Minibinder design against a BadM/Rrf2 family regulator

The target was a BadM/Rrf2 family transcriptional regulator from Alphaproteobacteria.

Target sequence: MRLNLQTDFALRTLMHLAVNTDRRVTISEISDTFGISRNHLMKVALALSHEGFIATERGRAGGLRLARSASDIQLGHVVRRMEGNTALVECFPGGAGGCRISPTCRLRGALAEALEAFFTTLDSWSVADLVRGNAPLQEMLGAGAAA

Starting binder: SKRRRKIRAYFLFFANALGDDAPDEYEREFIEAAEASPELAEALQDDYDPEDPFLPMMDFYLDFSRRFKARKAAQ

Backbone model:
């Protein structure tokens, strides 16, 4: 199982915003911090804003901030939204759906249960949990602003 | 116009990235609304912040998209 690239970048963006709540954060800053192209981050910011995870700051120049407390952003919700309708196997919603034994296939049921357990686990984690009490991470992500 | 072409380029980027259906009515109404917006007029000036107008345009698109879809659902 592999998360798409946009999901990975979305999670990194949220962590960066969770560390840097006291100042303006720009797409260019996040691009420099993580080595992610501006074009990718523009799509990530659009998707995160559309889903209500981030917002722009007031003012003409703008900037990014979390739309809710980092403790209110569950990782499972982020991953579900960023992965969209990508199916794990053909017979899942969003898959090709060409499996001839799909009506009688217990494998689909087992995989659906495993996928639900994966998201249920991530739902117990918040963005705040990723950065809380992690001084090395907070220093690395916050240091970009100090330079 | 140069400004209109820039607005259309942003529209196409946002619509494609979100998978929004973009009939001619939707595109035309967006461009007209964006051209009339005082906020976007400032953001589209040549001497605007180096971050360029992406975030103001994104915010405008998302608000417009929500209102347009709500109006069509009510018809």
């Amino acid at each position: 199982m592999r998360l798409n690239l946009q999901t990975d970048f979305a999670l990194r963006t949220l962590m960066h915003l969770a560390v840097n709540t006291d100042r303006r954060v720009t797409i260019s800053e996040i691009s420099d911090t993580f080595g992610i192209s501006r074009n990718h981050l523009m799509k990530v910011a659009l998707a995160l804003s559309h889903e209500g995870f981030i917002a722009t700051e007031r003012g003409r120049a703008g900037g990014l901030r979390l739309a809710r407390s980092a403790s209110d952003i569950q990782l499972g919700h982020v991953v579900r939204r960023m992965e969209g309708n990508t199916a794990l196997v053909e017979c899942f919603p969003g898959g090709a759906g060409g499996c001839r034994i799909s009506p009688t296939c217990r494998l689909r049921g087992a995989l659906a249960e495993a996928l639900e357990a994966f998201f249920t686990t991530l739902d117990s984690w918040s963005v705040a949990d990723l950065v809380r009490g992690n001084a090395p991470l907070q220093e690395m992500l916050g240091a970009g602003a100090a330079a | 116009s140069k400004r209109r072409r820039k607005i259309r380029a942003y529209f196409l980027f946002f619509a494609n990235a979100l998978g929004d259906d973009a009939p001619d009515e939707y595109e035309r109404e967006f461009i007209e609304a964006a051209e009339a917006s005082p906020e976007l007029a400032e953001a589209l000036q040549d001497d605007y912040d180096p971050e360029d107008p992406f975030l103001p345009m994104m915010d405008f698109y998302l608000d417009f998209s929500r209102r347009f879809k709500a109006r069509k659902a009510a018809q």

All structures and binding effects here were computed, and confirming them would take experiments.

1. The first variant made the swap E42D in the starting binder, which served as the initial reference. E42, in the binder's third helix, had lain against target R60 and formed a salt bridge with it. The variant ranked far worse and was dropped. The model could not place it on the target with confidence. Aspartate keeps the charge but is one carbon shorter, so it may have fallen short of R60, although that explanation could not be checked.

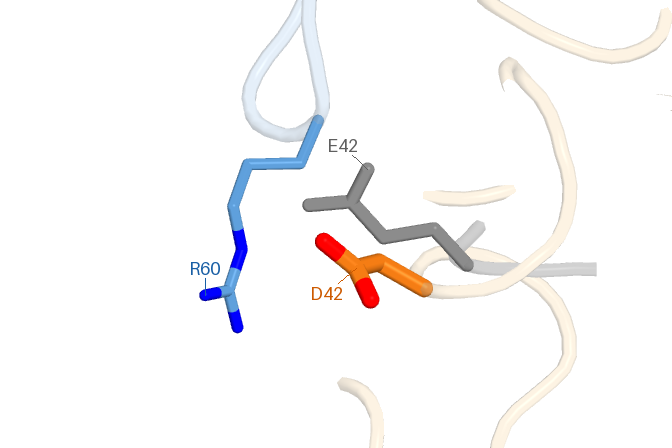
E42D beside target R60, with the old side chain in gray, the new one in orange and the target in blue. Here and below, any dashes link polar atoms that lie close in one sampled model; the discussion ignores those that don't recur across predictions.

2. A17G removed a methyl group from the binder's first helix, where A17 had only grazed target L46. Predicted affinity increased, and this variant became the reference. G17 stayed at the fringe of L46, while binder D52 lost its salt bridge to target R38. No added contact accounted for the gain. Glycine usually costs a helix some stability, so the extra room may have been worth more, letting this helix settle against the target.

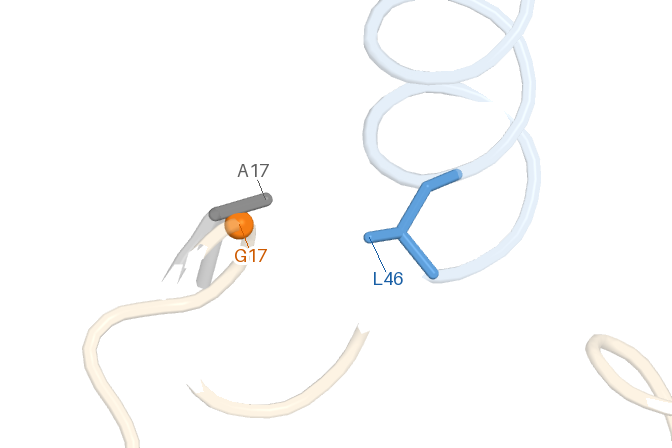
The A17G swap, shown with target L46.

3. K69R exchanged one basic residue for another in the binder's fourth helix, at a position with no lasting hold on the target. The ranking hardly moved, and K69 was retained. R69 also stayed clear of the target. Elsewhere, binder E42 lost both its packing and its salt bridge with target R60. That this came at no evident cost cast doubt on the salt bridge as the whole explanation for the E42D result.

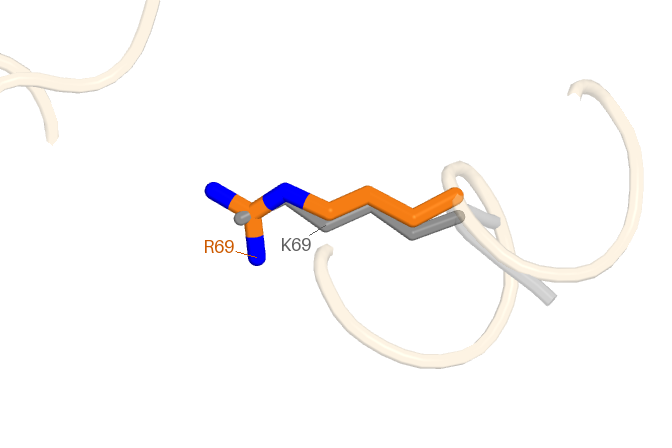
The K69R swap, with no target residue near enough to draw.

4. M58I altered a residue of the fourth helix that had rested on target A45 and L46. By the model, this variant was less likely to bind, and it was set aside. I58 kept L46 but no longer reached A45. Binder E51 gave up its hydrogen bond to target S28 while gaining one to T26, binder L55 left target L64, and binder F13 picked up target N39. Isoleucine branches close to the backbone, and it probably could not follow this surface as the longer, flexible methionine had.

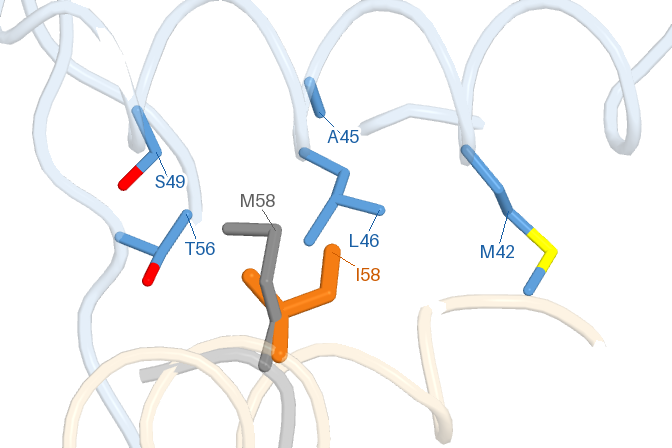
M58I among target M42, A45, L46, S49 and T56.

5. A9R/P53E placed charged residues in the binder's first and fourth helices, replacing two that had made no consistent target contact. The variant ranked better, and both swaps went into the reference. Neither R9 nor E53 engaged the target, though binder E51 gained packing on target T26 and binder E42 stopped packing on target R60. The effect was presumably indirect, perhaps through the shape of the fourth helix or the binder's surface charge. Because the swaps came together, neither could be credited alone.

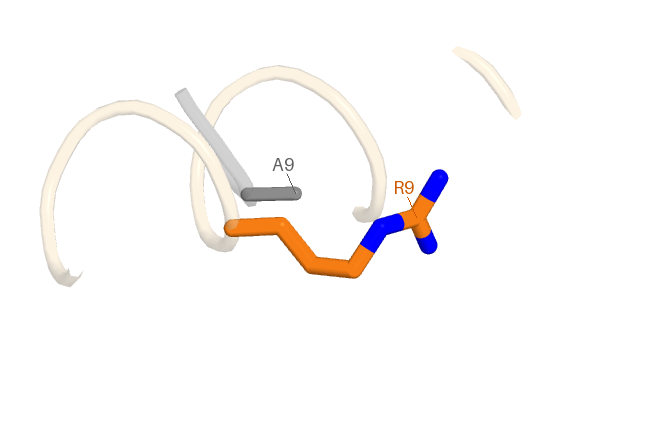
The A9R swap, with no target residue within drawing range.

6. F68Y added a hydroxyl to an aromatic ring in the fourth helix that had not been part of the interface. Predicted affinity was essentially unchanged, so the reference kept F68. The tyrosine found no steady partner on the target either, which was consistent with a mild change away from the binding surface having little effect.

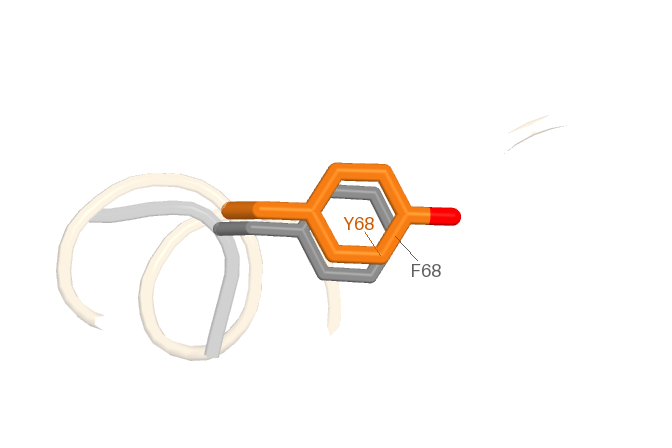
The F68Y swap, which has no target residue close enough to show.

7. G17I put a branched hydrophobic side chain on the first helix, where glycine had just brushed target L46. Predicted affinity decreased sharply, and G17 stayed. No reliable model of the complex emerged. Together with the earlier preference for glycine over alanine, this suggested that the light contact at position 17 reflected a tight approach, with no cavity to fill.

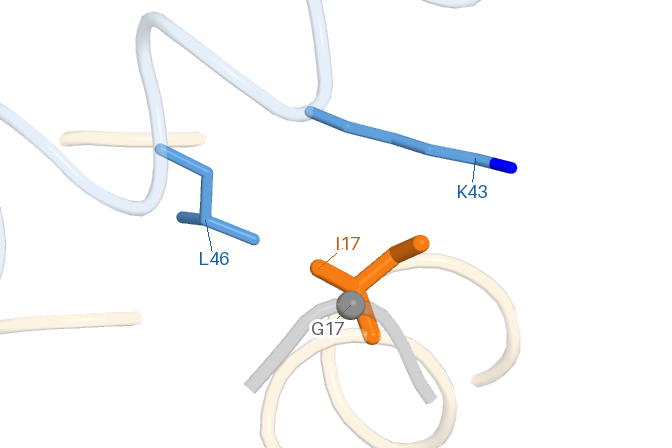
G17I next to target K43 and L46.

8. G17W/L18V changed two neighbors in the first helix. G17 had skimmed target L46, and L18 had packed against target L46 and H50. The pair ranked far below the reference and was discarded. Its position on the target was uncertain. Tryptophan may have crowded the interface, as isoleucine seemed to, and the shorter valine may have lost the reach of leucine, but this variant could not separate the two effects.

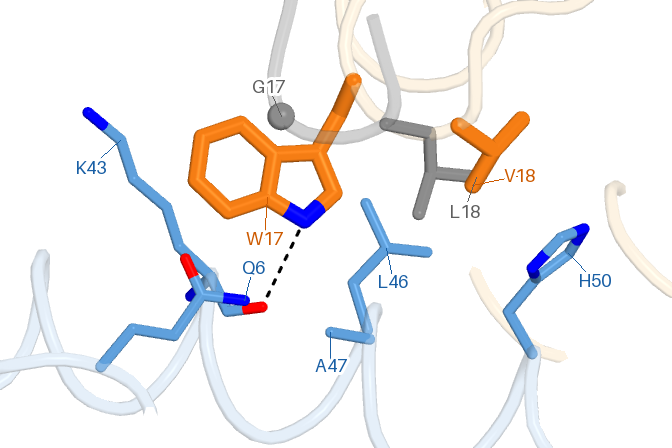
G17W/L18V, shown with target Q6, K43, L46, A47 and H50.

9. G17M replaced the same glycine, at the edge of target L46, with an unbranched, flexible side chain. The model judged the variant much less likely to bind, and the reference stood. Again it gave no trustworthy bound structure. Since methionine fared badly as well as isoleucine, bulk seemed a better explanation than branching. Every larger residue tried here had ranked below glycine.

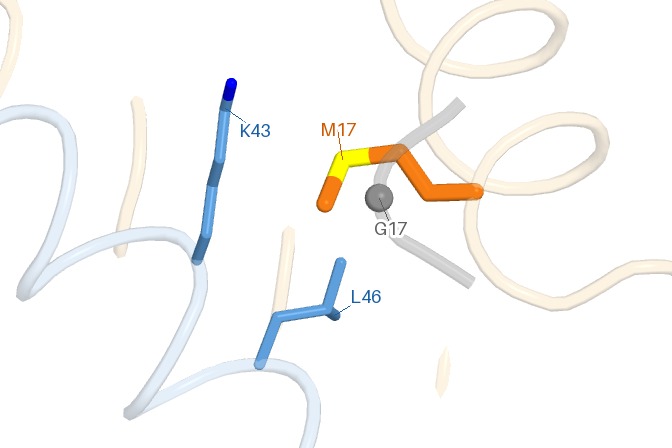
G17M alongside target K43 and L46.

10. P56R replaced a proline in the binder's fourth helix that had no stable contact with the target. This variant ranked better and was carried forward as the reference. R56 made only glancing contact with G59 in a target loop, which seemed too little to explain the result. Proline lacks the backbone NH needed for helical hydrogen bonding, so removing it may have steadied the helix that presented binder F54, L55 and M58 to the target.

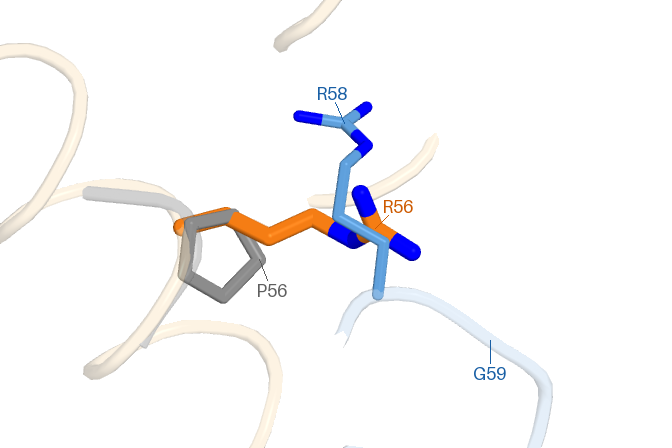
P56R near target R58 and G59.

11. F14M exchanged an aromatic ring for a flexible hydrophobic chain in the first helix, where F14 had sat against target L46. The two designs ranked about level, and F14 was kept. M14 packed on L46 in its turn. The position therefore appeared to need nonpolar contact with that leucine more than it needed a ring.

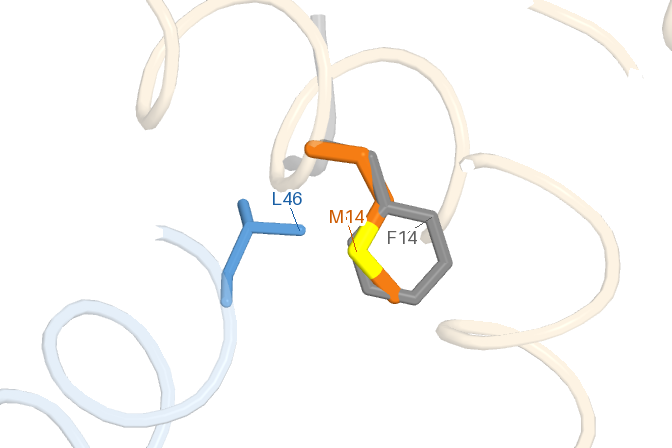
The F14M swap, drawn with target L46.

12. N16Q lengthened a polar side chain in the first helix that had lightly touched target K43. There was no appreciable change in predicted affinity, and the swap was not adopted. Q16 remained just as marginal to K43. The extra carbon brought no new interaction, and this edge of the interface seemed to accept either amide.

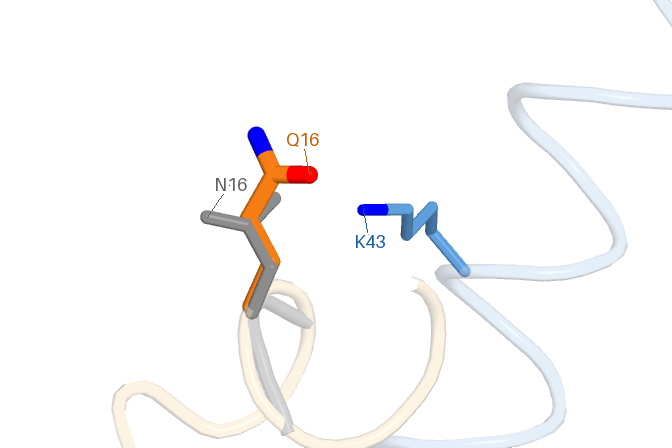
N16Q beside target K43.

13. E51K reversed a charge at the start of the fourth helix. E51 had packed on target T26 and I27, hydrogen bonding to the backbone of I27 and S28 and to the S28 side chain. A large decrease in predicted affinity followed, and E51 was retained. K51 lost those bonds and kept only a faint contact with S28. Backbone NH groups at the start of a helix, where target I27 and S28 lay, suit a negatively charged acceptor. Lysine could not play that part, and nearby target R38 may also have repelled it.

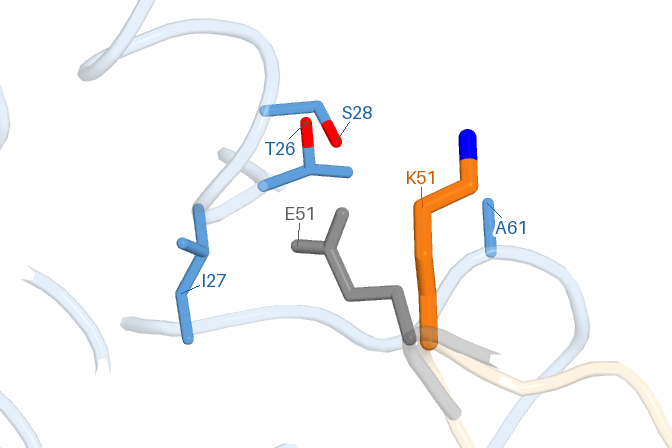
E51K with target T26, I27, S28 and A61.

14. L18K introduced a charge into the first helix, where leucine had covered target L46 and H50. The variant ranked worse, leaving the reference as it was. K18 still packed on both residues, and new contacts appeared between binder D52 and target G59 and between binder R56 and target R58. The contacts alone thus did not explain the decline. Lysine's carbon chain could mimic some of the leucine packing, but its charged tip was probably a poor match for this largely nonpolar patch.

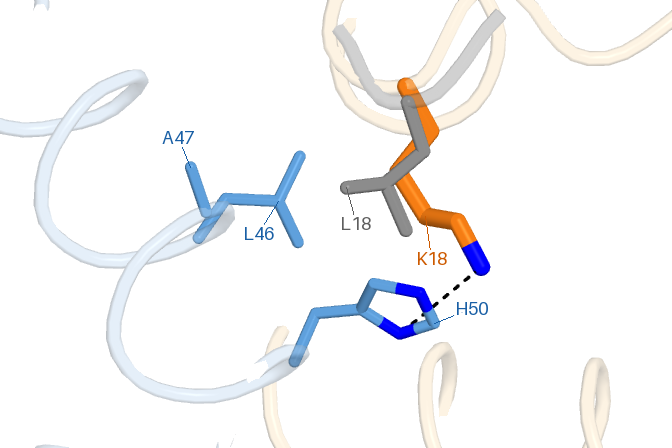
L18K in the company of target L46, A47 and H50.

15. E51D shortened the acid that had packed on target T26 and I27 and hydrogen bonded to I27 and S28. By the model, the variant was about as likely to bind as the reference, which kept E51. D51 lost I27 but packed on T26 and S28, still bonded to the backbone and side chain of S28, and formed a salt bridge with target R38. Binder D49 also paired with target R24, the backbone of binder P50 bonded to target R38, and binder M58 reached target S49. These additions brought no net gain. Set beside E51K, the result suggested that the acidic group mattered more than its exact reach.

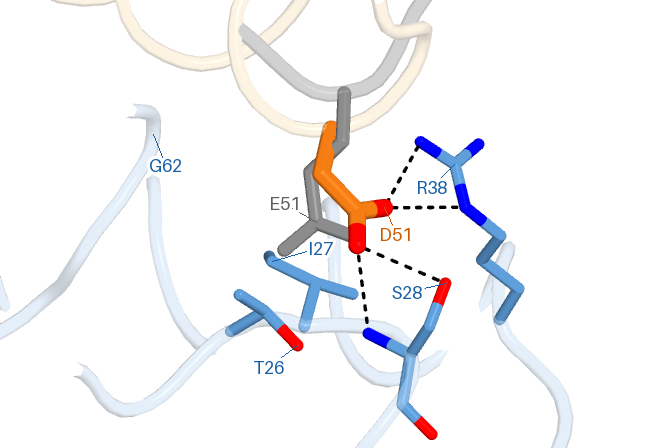
E51D surrounded by target T26, I27, S28, R38 and G62.

16. L55D/L62V changed two leucines in the binder's fourth helix. L55 had nestled against target T56, G62, G63 and L64, while L62 had packed on target L46, S49 and H50. The variant ranked far worse and was not kept. The model found no convincing placement for it. Burying an aspartate where leucine had fitted was likely costly, and valine may have been too short for the other patch, but neither swap was tested alone.

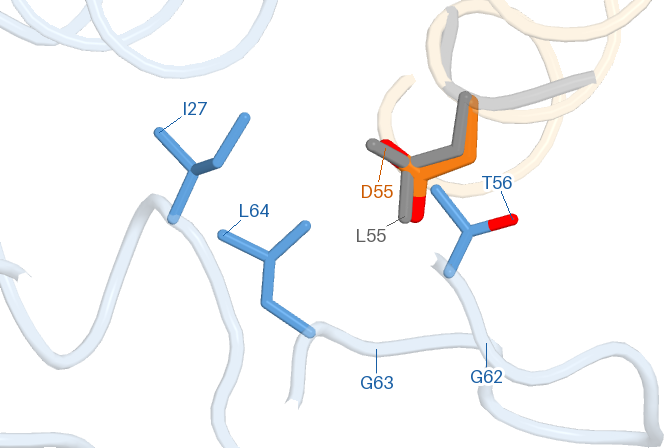
L55D, laid onto the earlier design's pose, with target I27, T56, G62, G63 and L64.

The best design overall was variant 10, carrying A9R/A17G/P53E/P56R. It ranked far better than the starting binder, and its interface was predicted with confidence.

Final binder: SKRRRKIRRYFLFFANGLGDDAPDEYEREFIEAAEASPELAEALQDDYDPEDEFLRMMDFYLDFSRRFKARKAAQ

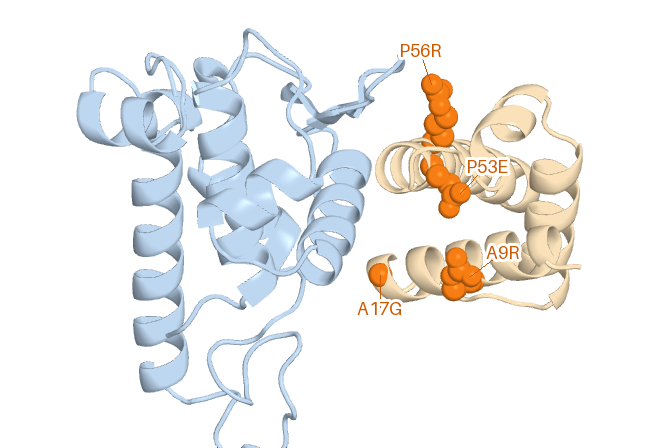
The final complex, with the target in pale blue, the binder in pale orange and side chains that differ from the start as orange spheres.

The predictions favored a hydrophobic face, built from the binder's first and fourth helices, against the target helix bearing M42, K43, A45, L46, S49 and H50. Binder F14, L18, M58 and L62 converged on target L46, with F13 on target M42 and K43, F54 on target I27 and M42, and L55 on the target's strands and adjoining loop. Methionine served as well as phenylalanine at binder position 14, whereas leucine was preferred to lysine at 18 and methionine to isoleucine at 58.

The main polar anchor was an acid at binder position 51, either glutamate or aspartate, facing target T26 through S28. Binder D59 also hydrogen bonded to target T56, though it was never varied. E42 was absent from the final interface, yet shortening it in the starting binder had been heavily penalized, so it called for caution. The retained swaps added little direct contact, and seemed to help by making room or supporting the binder's helices.

The model favored glycine at binder position 17 and arginine over proline at 56. It argued against bulk at 17, a positive charge at 18 or 51, and the combined replacement of L55 and L62 with aspartate and valine.